Interviewer: Which surface of the target, a DUF2007 domain-containing protein from a Gammaproteobacteria bacterium, does this nanobody cover?

The target sequence is MFSRIAYSTDIAEFVLMTALLRDHGIEVLDMMRAGHVSIAGVDHGFYVQVPESQMIKARRWLTDSEFSHCVITEKTG

The starting nanobody is QVQLVESGGGLVQAGGSLRLSCAASGSGFSKSSLGWYRQAPGKQRDFLAVINSGGIIAYADSVKGRFTISRDNAKNTAYLQMNSLKVEDTAVYYCAAYDFPIRSDTYWGQGTQVTVSS

Predicted structure:
């Protein structure tokens, strides 16, 4: 199960986050499966998604990087 | 506060190689992420590659395996090595600098023309 842990509207920022996480052994849902949505007049952003089992480690790596502002807390429910 | 100047563009035959340089002046180069984009006539600006200050690299799928981004912090310079060039790679190539931890506008160079002939 994949969960959203970060968000960015900048493709360079997004791909750097995914590369950072993969460098540390974290699985990241690729862009084709990550649900990048470009609908007329709607959000053009990118969600970083990782397996639920790796969420805590992944958030920690991002929080300790230049991408801490991208980290989100997805509501469980 | 960061000024970027691209160089190394020109005319090259298909299958050939070029190395683009992006020289930076001003402060903060070593802490910036650096990227390369291109824009062909009548098209939107396309992302190609990015390298962060720690050396983490990512590429667009369209250029993976053919293009290589690198940086030399001692020379305040980023590079894009382009191999196996195709006519479809013809575009103006732009260098960009990012300061992700502090919100600011992306800094752009003026661009360098790359023309690939068959």
């Amino acid at each position: 199960m994949f969960s959203r842990i970060a968000y960015s509207t900048d493709i360079a920022e997004f791909v750097l986050m995914t590369a950072l996480l993969r460098d540390h052994g974290i699985e990241v849902l690729d862009m084709m499966r990550a649900g990048h949505v470009s609908i007329a007049g709607v959000d053009h952003g990118f969600y970083v998604q990782v397996p639920e089992s790796q969420m805590i480690k992944a958030r920690r790596w991002l929080t300790d990087s230049e991408f801490s502002h991208c980290v989100i807390t997805e509501k469980t429910g | 506060q960061v000024q970027l100047v691209e160089s190394g563009g020109g005319l090259v035959q298909a299958g050939g190689s070029l190395r683009l340089s992006c020289a930076a002046s001003g402060s903060g180069f070593s802490k910036s992420s650096l990227g390369w984009y291109r824009q062909a006539p009548g098209k939107q600006r396309d992302f190609l590659a990015v390298i962060n200050s720690g050396g983490i690299i990512a590429y667009a799928d369209s250029v993976k395996g053919r293009f290589t981004i690198s940086r030399d912090n001692a020379k305040n310079t980023a590079y894009l090595q382009m191999n196996s060039l195709k006519v479809e790679d013809t575009a103006v190539y732009y260098c960009a600098a990012y300061d992700f931890p502090i919100r600011s506008d992306t800094y752009w160079g003026q661009g360098t023309q790359v023309t690939v002939s068959s």

Designer: A largely helical, hydrophobic patch with acidic edges. Numbering each chain sequentially, without an antibody scheme, binder F47, V50, I56 and A58 cover target I11, A12, V15, L16, A19 and L20. Binder N52 hydrogen-bonds to target E66, and F100 reaches target E13 and F67. All structures and outcomes here are computed predictions, untested by experiment.

Interviewer: Call the best design so far the template. Is binding gained or reduced with P101A?

Designer: Gained, by a large predicted margin, so A101 enters the template. Both proline and alanine at this CDR3 position rest against target E66, so that contact doesn't explain it. Removing proline's backbone constraint may let the loop settle better.

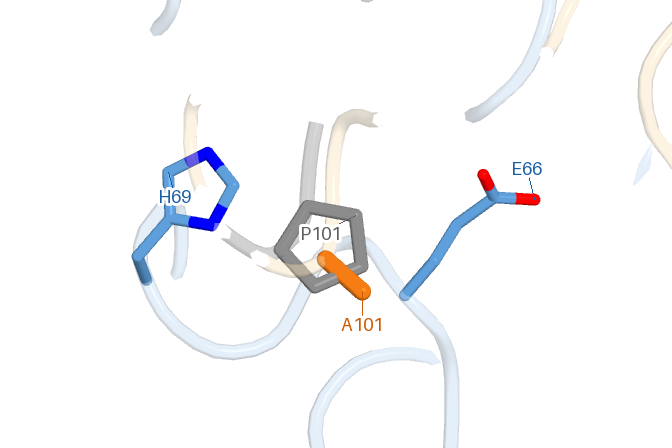
P101A beside target E66 and H69, with the old side chain gray, the new one orange and target residues blue. In every panel, a dashed line is a polar contact in that particular model; a bond that most other predictions lack is treated as absent in the text.

Interviewer: True or false: the variant with I56L and F100Y would outperform the template.

Designer: True, it is predicted to, and both replacements carry forward. In CDR2, L56 covers target L16, A19 and L20 as isoleucine does. In CDR3, Y100 keeps the ring's contacts with target D10, E13, L16, E66 and F67, adding hydrogen bonds to D10 and the E13 backbone. Binder positions 98 and 100 both lose target A12. The new hydroxyl plausibly helps, but the two replacements' effects can't be separated.

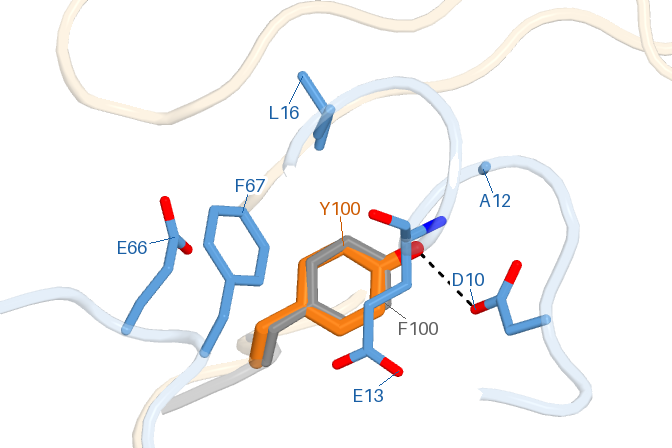
F100Y among target D10, A12, E13, L16, E66 and F67.

Interviewer: True or false: S33D with R103F would boost affinity.

Designer: False; predicted affinity drops sharply. In the template, CDR1's S33 grazes target L16 and E66, while CDR3's R103 lies against target H69. The variant has no reliable placement. Aspartate may repel target E66, though losing the arginine could also matter.

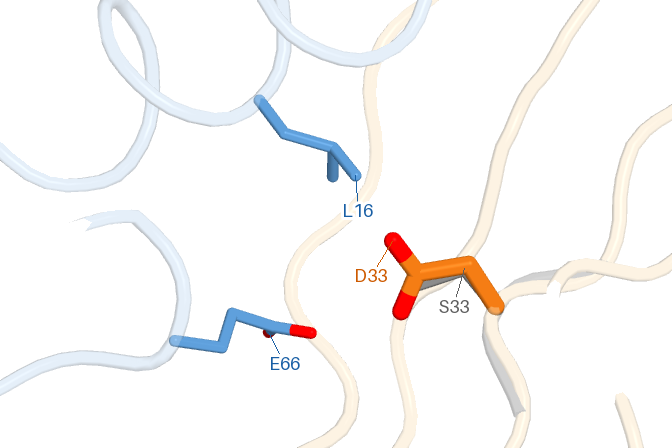
S33D overlaid on the template's pose, near target L16 and E66.

Interviewer: In what direction, if any, would V50A move binding?

Designer: Downward, in the prediction. V50 in CDR2 touches target A12 and L16, whereas alanine reaches only L16. That target leucine also gains contact with binder A58 and loses binder Y100. Valine's extra methyl groups probably fill space that alanine leaves empty.

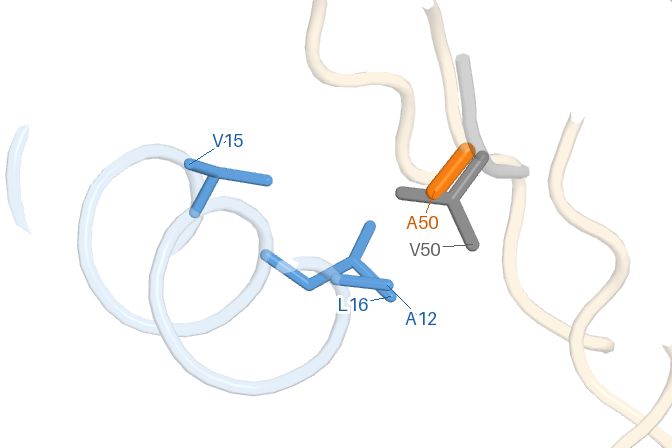
V50A beside target A12, V15 and L16.

Interviewer: Would ordering Y100R give me a better binder than I have now?

Designer: No, a far worse one is expected. Arginine forms salt bridges with target D10 and E13, but gives up tyrosine's packing against target L16 and F67. Matching the charge apparently cannot replace the ring's hydrophobic contact.

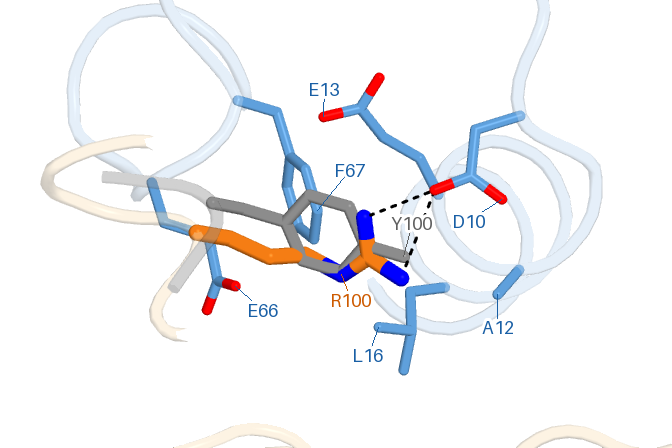
Y100R among target D10, E13, L16, E66 and F67.

Interviewer: Is binding gained or reduced with Y100S and R103Y?

Designer: Greatly reduced, by prediction, and the variant's position is uncertain. Serine keeps a hydroxyl but is probably too short to span target D10 and F67 as tyrosine does. The arginine beside target H69 also goes, so either replacement could contribute.

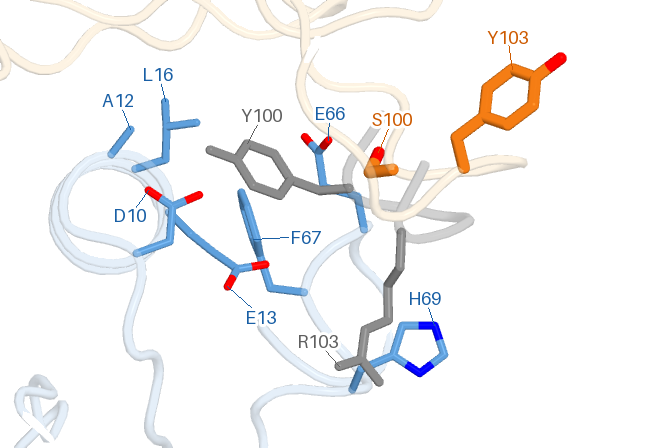
Y100S and R103Y overlaid on the template's pose, near target D10, E13, F67 and H69.

Interviewer: True or false: the Y100P variant would outperform the template.

Designer: False, it is predicted to underperform badly. Proline retains only target E66, losing tyrosine's hydrogen bonds and its other packing. It may also bend CDR3 unfavorably.

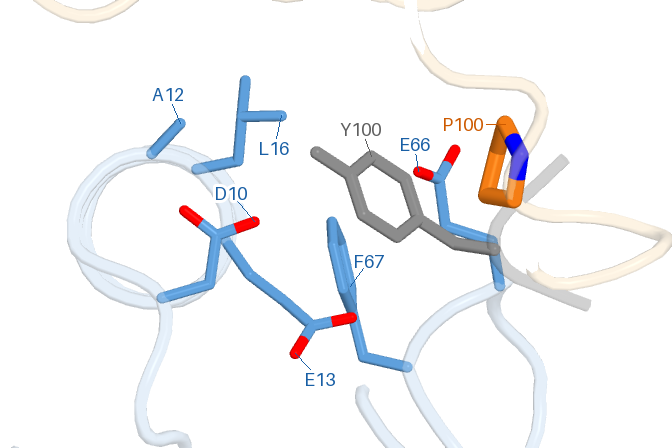
Y100P among target D10, E13, L16, E66 and F67.

Interviewer: True or false: Y100D would boost affinity.

Designer: False; computed affinity falls steeply, with no dependable docking arrangement. Aspartate removes the ring and would put negative charge near target D10, E13 and E66, which likely repel it.

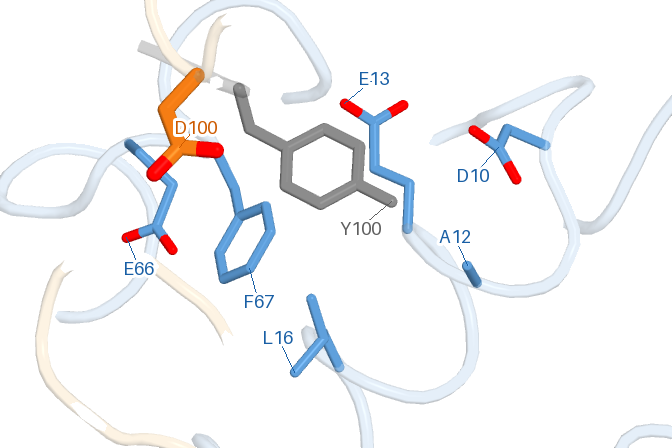
Y100D near target D10, E13 and E66.

Interviewer: Which way, if any, would N52L with Y100E move binding?

Designer: Far downward, as modelled, and the new contacts are unclear. Leucine's side chain cannot make the hydrogen bond from CDR2's N52 to target E66, and glutamate brings an acid to tyrosine's acidic surroundings. Either could be costly.

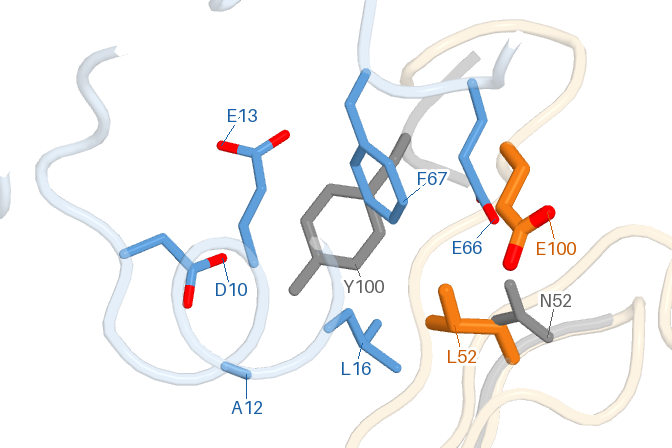
Y100E and N52L overlaid on the template's pose, near target D10, E13, L16 and E66.

Interviewer: Would ordering V50L with R103Y give me a better binder?

Designer: No, the prediction is a much worse one, without a trustworthy pose. Leucine might crowd target A12 and L16 where valine fits, or tyrosine might suit target H69 less well than arginine does.

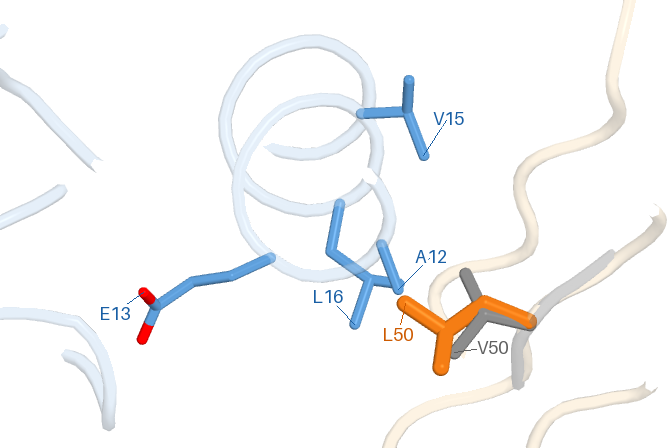
V50L overlaid on the template's pose, beside target A12, E13, V15 and L16.

Interviewer: Is binding gained or reduced with L56P and Y100F?

Designer: Predicted binding is heavily reduced, and no clear arrangement emerges. Phenylalanine lacks the hydroxyl for bonding to target D10, yet the starting design docks with it. That casts suspicion on proline, which could distort CDR2 where leucine covers target L16, A19 and L20.

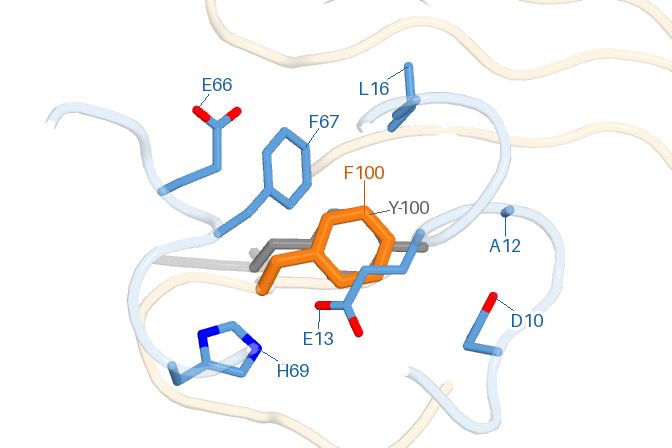
Y100F among target D10, E13, L16, E66 and F67.

Interviewer: True or false: the variant with L56W and Y100K would outperform the template.

Designer: False, it is expected to fall far short, and it cannot be placed reliably. Tryptophan may be too bulky for leucine's spot on the target helix, while lysine, like arginine, offers charge without tyrosine's ring.

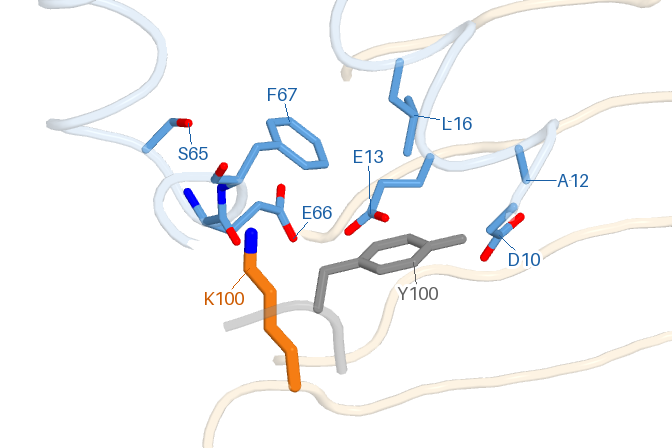
Y100K overlaid on the template's pose, near target D10, E13, L16, E66 and F67.

Interviewer: True or false: Y100W would boost affinity.

Designer: False; modelled affinity goes down, though less than with arginine, proline or aspartate. Tryptophan lies against target A12, E13, L16 and F67 but loses tyrosine's hydrogen bonds. Target L16 also trades contact with binder N52 for A58. An aromatic ring seems to preserve part of what tyrosine provides.

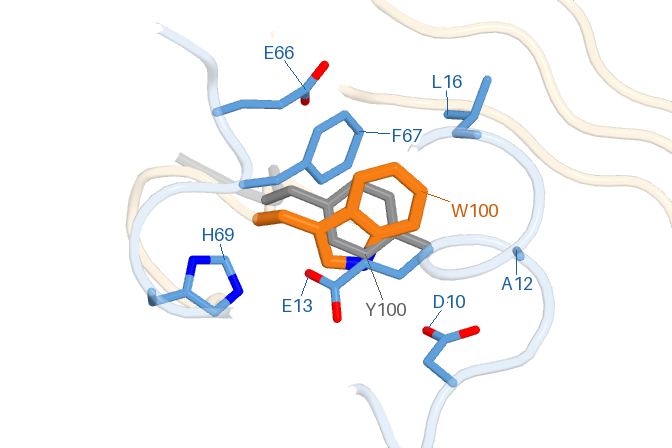
Y100W among target D10, A12, E13, L16 and F67.

Interviewer: In what direction, if any, would L56I with R103W move binding?

Designer: Steeply downward, by prediction, leaving the pose unresolved. Isoleucine covers the same target residues as leucine in earlier designs, so tryptophan beside target H69 is the likelier cause, though no variant isolates it.

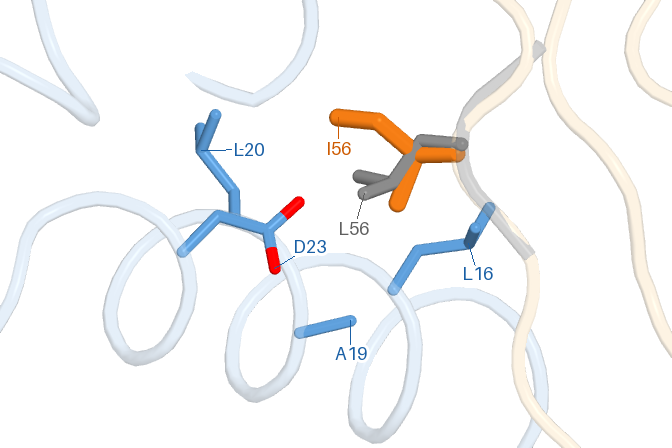
L56I overlaid on the template's pose, beside target L16, A19, L20 and D23.

Interviewer: Would ordering V50A with L56D give me a better binder?

Designer: No, a far worse one is predicted, with no credible placement. V50A is already unfavorable alone, and aspartate probably adds the cost of burying a charge against hydrophobic target L16, A19 and L20.

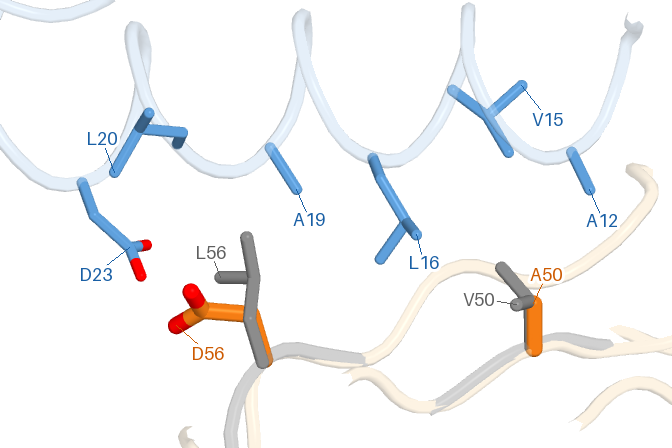
L56D and V50A overlaid on the template's pose, near target A12, L16, A19 and L20.

Interviewer: Is binding gained or reduced with A58G and Y98K?

Designer: Gained, in the prediction, and both enter the template. In CDR2, A58 rests on target V15, which glycine only brushes. In CDR3, Y98 has no consistent target contact, while lysine just reaches target D10. These faint contacts don't explain the gain. Attraction to the acidic surface or a more flexible CDR2 might contribute, but neither replacement can be credited alone.

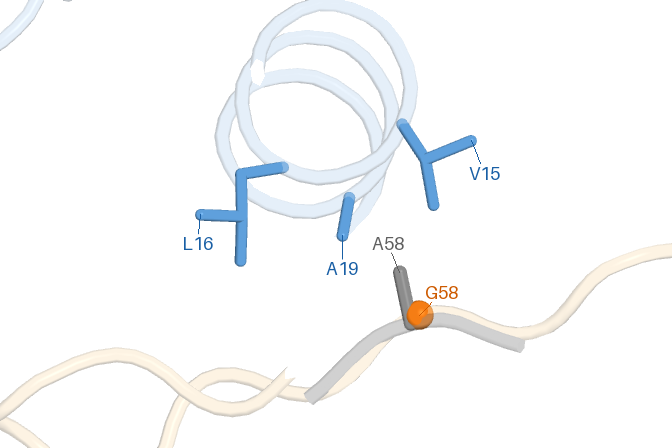
A58G beside target V15, L16 and A19.

Interviewer: Which design comes out best overall?

Designer: The one carrying I56L, A58G, Y98K, F100Y and P101A. It is predicted to bind far better than the start, with a confidently modelled interface.

Its sequence is QVQLVESGGGLVQAGGSLRLSCAASGSGFSKSSLGWYRQAPGKQRDFLAVINSGGLIGYADSVKGRFTISRDNAKNTAYLQMNSLKVEDTAVYYCAAKDYAIRSDTYWGQGTQVTVSS

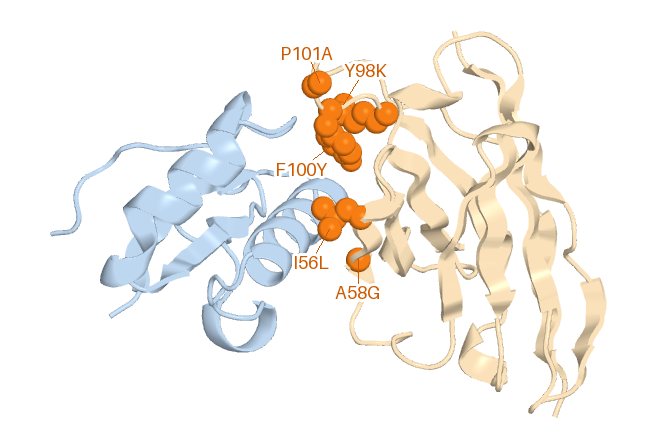
The final complex, with the target pale blue, the binder pale orange and side chains that differ from the start as orange spheres.

Interviewer: So what does this target want from a binder?

Designer: The predictions favor hydrophobic cover for its helix and hydrogen bonds to its acidic edges. On the binder, framework F47, never varied, covers target I11, A12 and V15. Valine suits position 50, a medium aliphatic side chain suits 56, and N52 bonds to target E66. Position 100 prefers tyrosine, which both packs against target L16 and F67 and bonds to target D10. Alanine beats proline at 101, and G58 with K98 is favored as a pair.

The predictions argue against shrinking binder V50 or putting a nonaromatic residue at 100. More tentatively, because these replacements appear only in combinations, they disfavor acids at 33 or 56, leucine at 50 or 52, proline or tryptophan at 56, and aromatics in place of binder R103 beside target H69.